Substitutions in a minibinder against an SCP2 domain protein

The starting design was an 82-residue helical minibinder set against an SCP2 sterol-binding domain-containing protein from Actinomycetota. All structures and binding outcomes here were computed, and none was measured experimentally.

Target: MDLQYIKHYIAALPAMAQPHQEKIRGRDGTIKLAVGEAGTYMVTLRDGVVATEEGDGSADVTVRMSPQDFTKLTNGTLNVLAAAALGRIRFEGDMSLLIQLRAAFEG

Starting design: MKEVMEFVRKSIKAVEEDDVEYLERSTEELPGGLAALLIRYYVKFRYSEDKKISDEQIRKEKKMLREMLEEILEALEEEEKN

Structure prediction before any mutation:
């Protein structure tokens, strides 16, 4: 587990999201991403643009997971539904933004 | 793991049997798991005040919940194999 990797990956989210602006457009909101020792990050979606900042503020939905599970998520080896069902990924707040984003990217 | 899988199996059966009272009771103490959260959204839909909810809307929402719970169960079964 590499905490600097996680920070770098989250900082790169705006660039990674840029090709998908049309899928994101219309789904505005703020996601708080709490990744244990790696820190807490505010992810803002506005008019197809994603911005990230380290911080712990007000959000529409909060997603919490361990640094280990986050790393697995980024490299495609995390069984996301199982982790969520077992409580390793925890959700607080308004799930509608996440549900809409999942539908937009997965069909 | 086995307790969560059994909870999901019982919940799928309760959805099939339209046992909304069981779904409400079984999730009151489980705020963190995805299956419980999805069930709570459905229970809130079924007990919605001031809404004229058609039988067709109920069938659609029930089908969606059942399918999502089945997807979760499959994911848990896959995780158990590892």
């Amino acid at each position: 587990m590499d905490l600097q990797y996680i920070k770098h990956y989250i900082a790169a989210l705006p660039a990674m999201a840029q090709p998908h602006q049309e899928k994101i457009r219309g789904r505005d909101g703020t996601i708080k991403l709490a990744v244990g020792e790696a820190g807490t990050y505010m992810v803002t979606l506005r008019d197809g643009v994603v911005a990230t900042e380290e911080g712990d503020g007000s959000a529409d939905v909060t997603v919490r997971m361990s640094p280990q599970d986050f790393t697995k998520l980024t490299n495609g080896t995390l069984n996301v539904l199982a982790a969520a069902a077992l409580g390793r990924i925890r959700f607080e707040g308004d799930m509608s933004l996440l549900i809409q984003l999942r539908a937009a990217f997965e069909g | 793991m086995k307790e969560v899988m059994e909870f999901v199996r019982k919940s799928i059966k309760a959805v099939e049997e339209d046992d909304v009272e069981y779904l409400e009771r079984s999730t009151e103490e489980l705020p963190g798991g995805l299956a419980a959260l999805l069930i709570r959204y459905y229970v809130k839909f079924r007990y919605s005040e001031d809404k004229k909810i058609s039988d067709e809307q109920i069938r659609k929402e029930k089908k969606m919940l059942r399918e999502m719970l089945e997807e979760i169960l499959e994911a848990l079964e896959e995780e158990e194999k590892n």

The binder's fourth helix lay along the target, with A75, L76 and E79 covering target N79, L81, A82, A85 and L86, and E71 pairing with target R102. From the third helix, binder L34 and L37 met target A84 and F91. Binder M1 and V4 rested on target L86. Each variant was compared with the reference, the best design up to that point.

The first variant combined G33S and E71Q. Binder G33, in a loop, grazed target A84 and A85, while E71 lay against target L81 and formed a salt bridge with R102. The variant ranked far lower and could not be placed on the target with confidence. Losing either the charge pair or the glycine's flexibility may have been responsible.

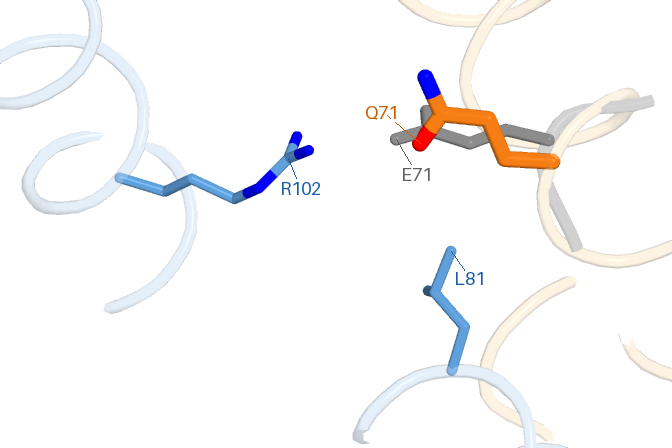
E71Q beside target L81 and R102, with the old side chain gray, the new one orange and target residues blue. The close-ups each come from a single predicted structure, whose polar contacts are dashed; some don't hold up in repeat predictions, and the text doesn't count them.

E78L and E79M came together near the end of the fourth helix. Binder E78 only brushed target N79, whereas E79 hydrogen-bonded to it, touched target A82 and formed a salt bridge with R88. This variant was predicted to bind worse. L78 remained peripheral, and M79 lay against target N79 and A82 without either polar interaction, a plausible source of the loss.

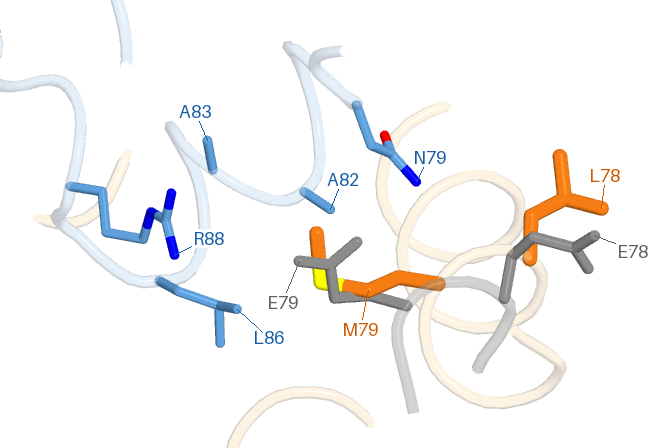
E79M and E78L with target N79, A82, A83, L86 and R88.

In the third helix, L34F was paired with L37Q. Binder L34 had touched target A84 and shared a backbone hydrogen bond with it, and L37 had leaned on target F91. The ranking hardly moved, and the starting design remained the reference. F34 kept the old contacts and added target L81, F91 and M95, while Q37 hydrogen-bonded to the F91 backbone. The added contacts brought no evident net benefit.

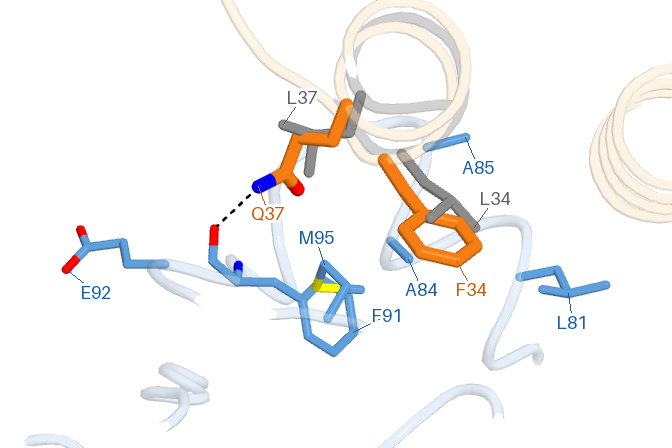
L34F and L37Q among target L81, A84, F91 and M95.

M1I changed the binder's first residue, which rested on target L86. The substitution was expected to reduce affinity. Isoleucine touched the same leucine, so the contacts did not explain the result.

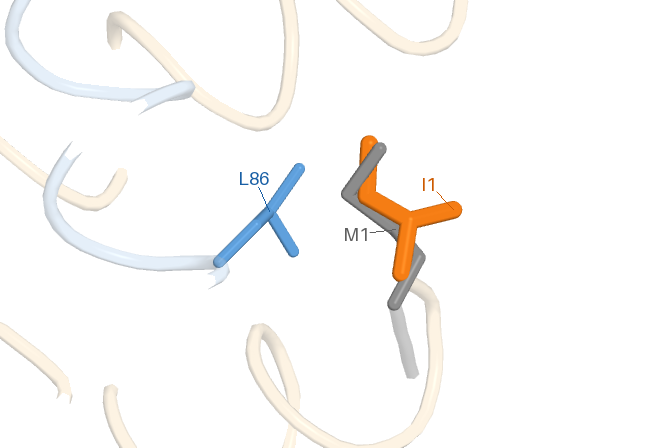
M1I next to target L86.

E79D shortened the binder side chain that reached target N79, A82 and R88, while preserving its charge. It ranked lower. Aspartate still touched N79 and A82 but made neither the hydrogen bond nor the salt bridge, and binder A75 lost contact with target A82. Taken with the methionine variant, this suggested that the position needed both a carboxylate and glutamate's reach.

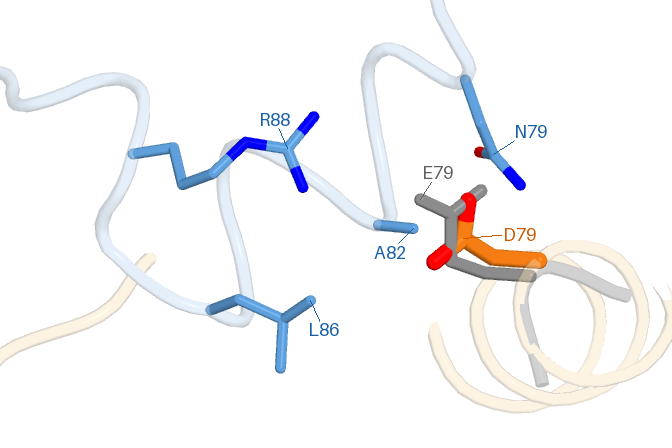
E79D with target N79, A82, L86 and R88.

L37N put a small amide in place of the third-helix leucine that lay on target F91. The variant was predicted to bind better and became the reference. N37 sat against target M95, and contacts appeared elsewhere: binder V4 with target A85, binder Y41 with target I99, and binder M68 with target R102. The smaller residue may have let the binder settle closer to the target helix bearing M95, I99 and R102.

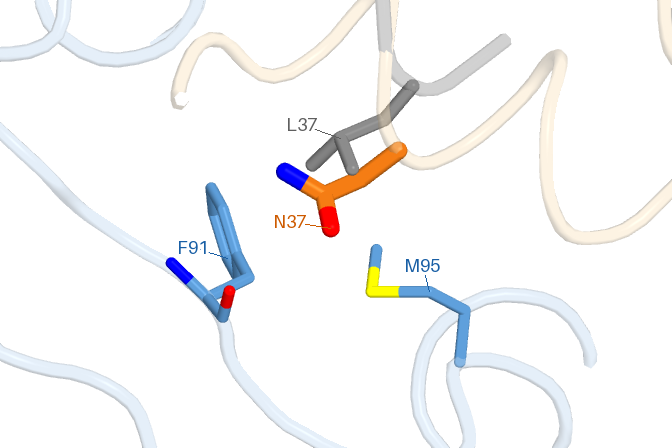
L37N with target F91 and M95.

G33N and Y41H were tried on that background. Binder G33 had only skimmed target A84 and A85, and Y41, in the third helix, covered target M95, S96 and I99. The pair ranked higher and was carried forward. N33 hydrogen-bonded to the target A85 backbone, and H41 to target S96 while still touching M95 and I99. Binder N37 also gained a hydrogen bond to the target F91 backbone, although binder L34 lost its bond to A84. The new polar pairings probably helped, but neither substitution could be credited separately.

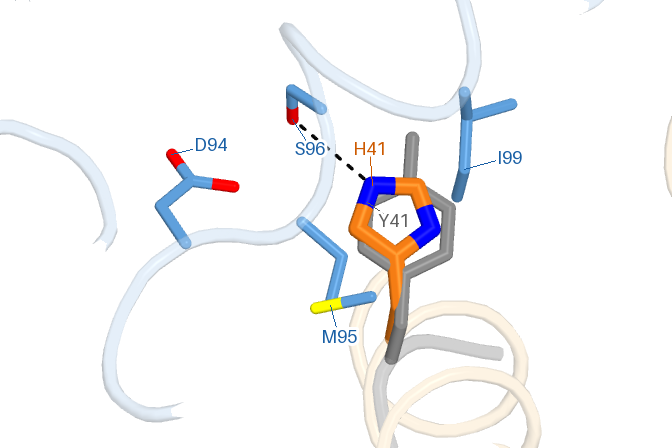
Y41H with target D94, M95, S96 and I99.

S11A and R66K altered the binder's first and fourth helices at positions with no lasting target contact. Predicted binding was essentially unchanged, and neither was kept. The new residues also stayed clear of the target, consistent with that outcome.

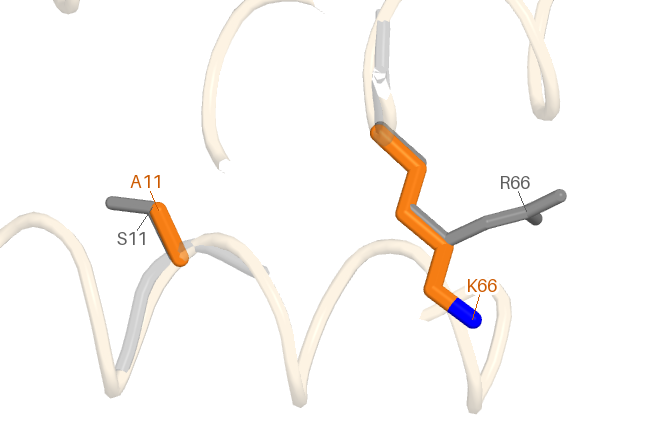
S11A and R66K, with no target residue near enough to draw.

Next came N37D with L38F, neighbours in the third helix. Binder N37 bonded to the target F91 backbone and touched M95, while L38 rested against target I99. The combination was expected to reduce affinity sharply. D37 scarcely reached F91, F38 met M95 and I99, and binder G32 and N33 lost their hydrogen bonds to the target backbone. Aspartate lacks asparagine's side-chain hydrogen-bond donor and phenylalanine adds bulk, so either could have unseated the loop.

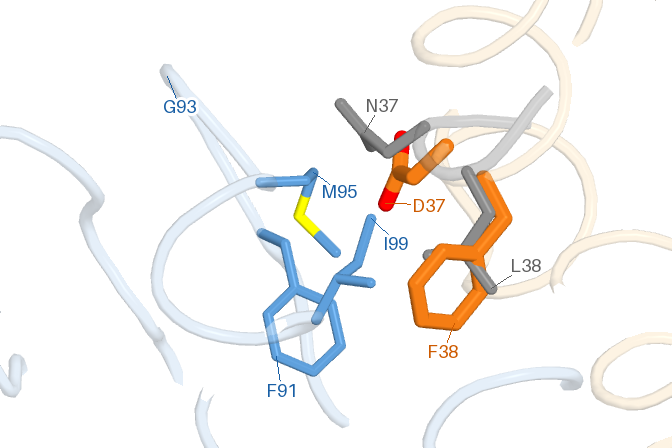
N37D and L38F with target F91, G93, M95 and I99.

G32Y and I53P changed two binder loop positions. G32 shared a backbone hydrogen bond with target F91, and I53 had no persistent partner on the target. This variant ranked higher and became the reference. Y32 preserved the bond and laid its side chain against target R90 and E92. An aromatic ring can cover the aliphatic stems of such strand residues, which made it a plausible contributor, though loop stiffening by P53 could not be excluded.

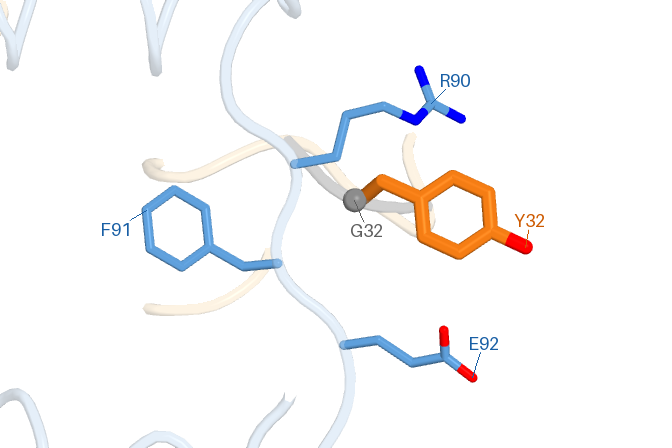
G32Y with target R90, F91 and E92.

N33D was combined with M64E. Binder N33 hydrogen-bonded to the target A85 backbone, and M64, in the fourth helix, made glancing contact with target I99. The variant was predicted to bind worse. D33 lost the bond and only brushed A84 and A85, while E64 had no stable contact. Removal of the amide donor offered a likely reason, but it was not tested alone.

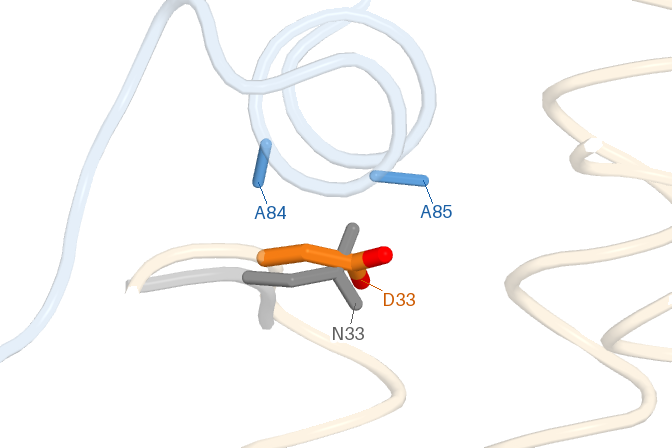
N33D near target A84 and A85.

L38F was then made by itself, replacing the binder leucine that touched target I99. It ranked far lower. The ring reached target M95 as well as I99, but binder H41 lost its contact with M95, suggesting crowding. This substitution could therefore have accounted for much of the earlier loss with N37D.

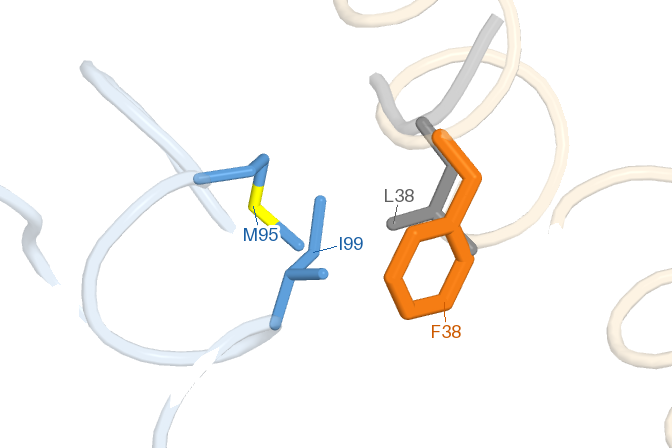
L38F with target M95 and I99.

V4D introduced a charge into the binder's first helix, where valine touched target A85 and L86. Expected affinity stayed about level, and valine was retained. D4 kept only the L86 contact, so the contact between this position and A85 appeared dispensable.

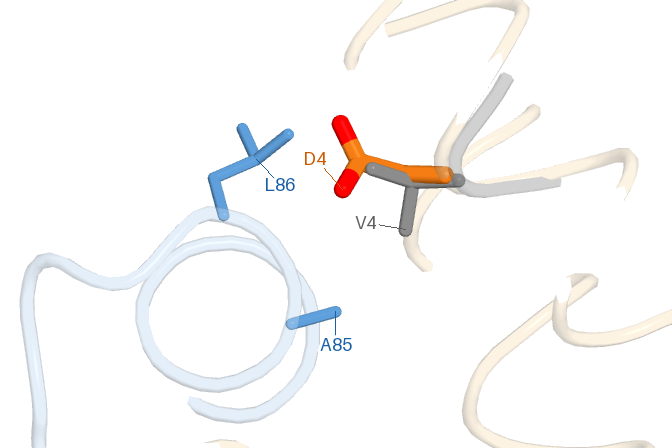
V4D beside target A85 and L86.

Another variant joined L38F to L76I. Binder L38 sat against target I99, and L76, in the fourth helix, nestled among target A82, A85 and L86. The pair was predicted to bind far worse. F38 again met M95 and I99, and the beta-branched I76 retained only A85. Since L38F alone had caused a large drop, the cost of L76I remained uncertain.

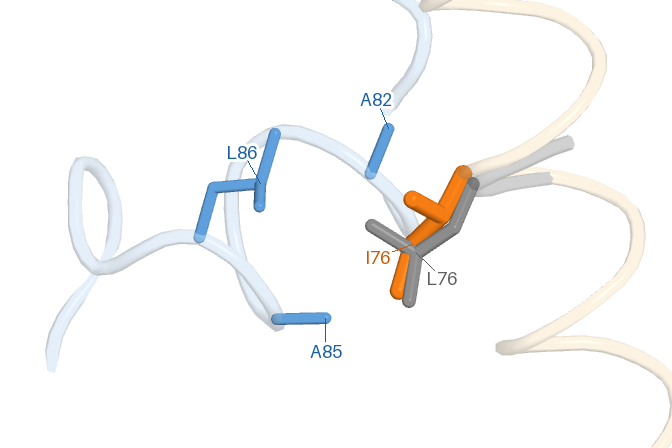
L76I with target A82, A85 and L86.

Y32L replaced the binder loop tyrosine that covered target R90 and E92 and bonded through its backbone to F91. The variant ranked lower. Leucine kept those contacts, and binder L34 regained its backbone bond to target A84, but binder N33 lost its bond to A85. The flat ring may have suited the strand better, or held the loop in a more favorable position.

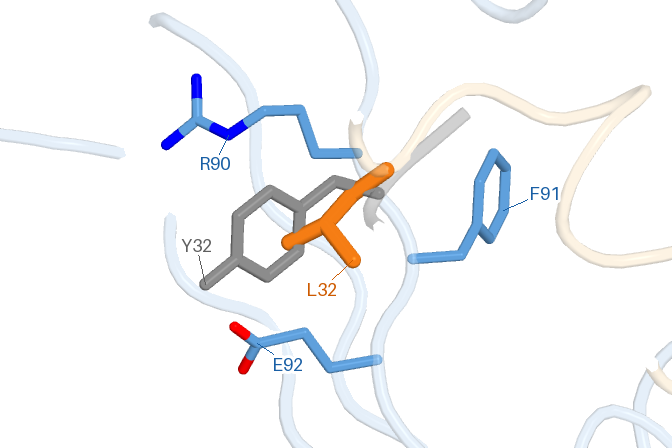
Y32L with target R90, F91 and E92.

L38H placed a polar ring where the binder's leucine met target I99. It was expected to reduce affinity greatly. H38 made no sustained contact, binder Y32 lost its bond to target F91 and its contact with E92, and binder V4 parted from target A85. Together with L38F, this pointed to a site suited to an aliphatic side chain and intolerant of rings.

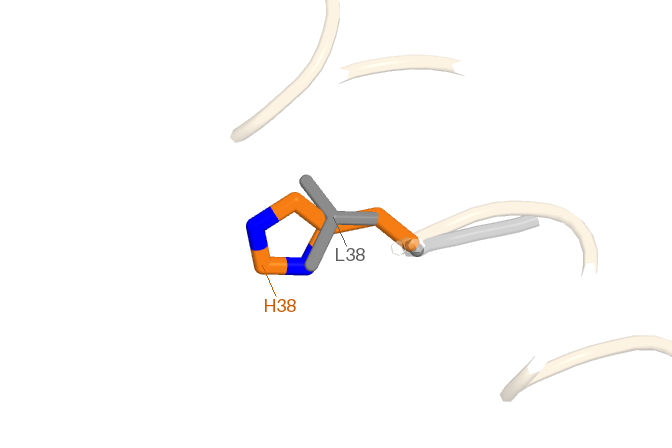
L38H, with the old binder laid onto the new pose and no target residue near enough to draw.

The best design overall was the G32Y and I53P variant, which also carried L37N, G33N and Y41H. It ranked far higher than the starting design, and its interface was predicted with confidence.

Final design: MKEVMEFVRKSIKAVEEDDVEYLERSTEELPYNLAANLIRHYVKFRYSEDKKPSDEQIRKEKKMLREMLEEILEALEEEEKN

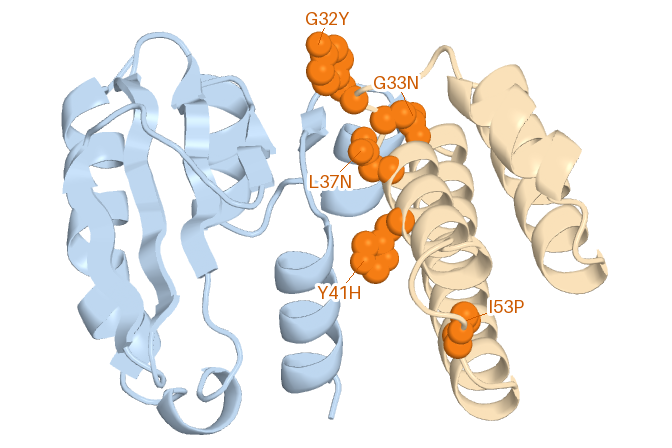
The whole final complex, with the target pale blue, the binder pale orange and side chains that differ from the start as orange spheres.

For this target, the predictions favored a binder that combined close hydrophobic packing with hydrogen bonds to exposed backbone. At binder position 32, tyrosine was preferred to leucine over target R90 and E92. Asparagines at binder 33 and 37 supplied neutral amides for the backbone of target A85 and F91. Against the target helix bearing M95, S96 and I99, the favored arrangement was leucine at binder 38 with histidine at 41. In the fourth helix, it retained L76 on the target's A82, A85 and L86 patch, and glutamates at 71 and 79 reaching target R102 and N79. Support for the choices at 33, 41, 71 and 76 came only from paired substitutions.

The predictions weighed most clearly against phenylalanine or histidine at binder 38, and also against shortening E79 or putting isoleucine at position 1. With less certainty, they disfavored aspartate at 33 or 37 and removal of the charge at 71. Binder positions 4, 11 and 66 tolerated the changes tried, and extra contacts alone did not ensure better predicted binding.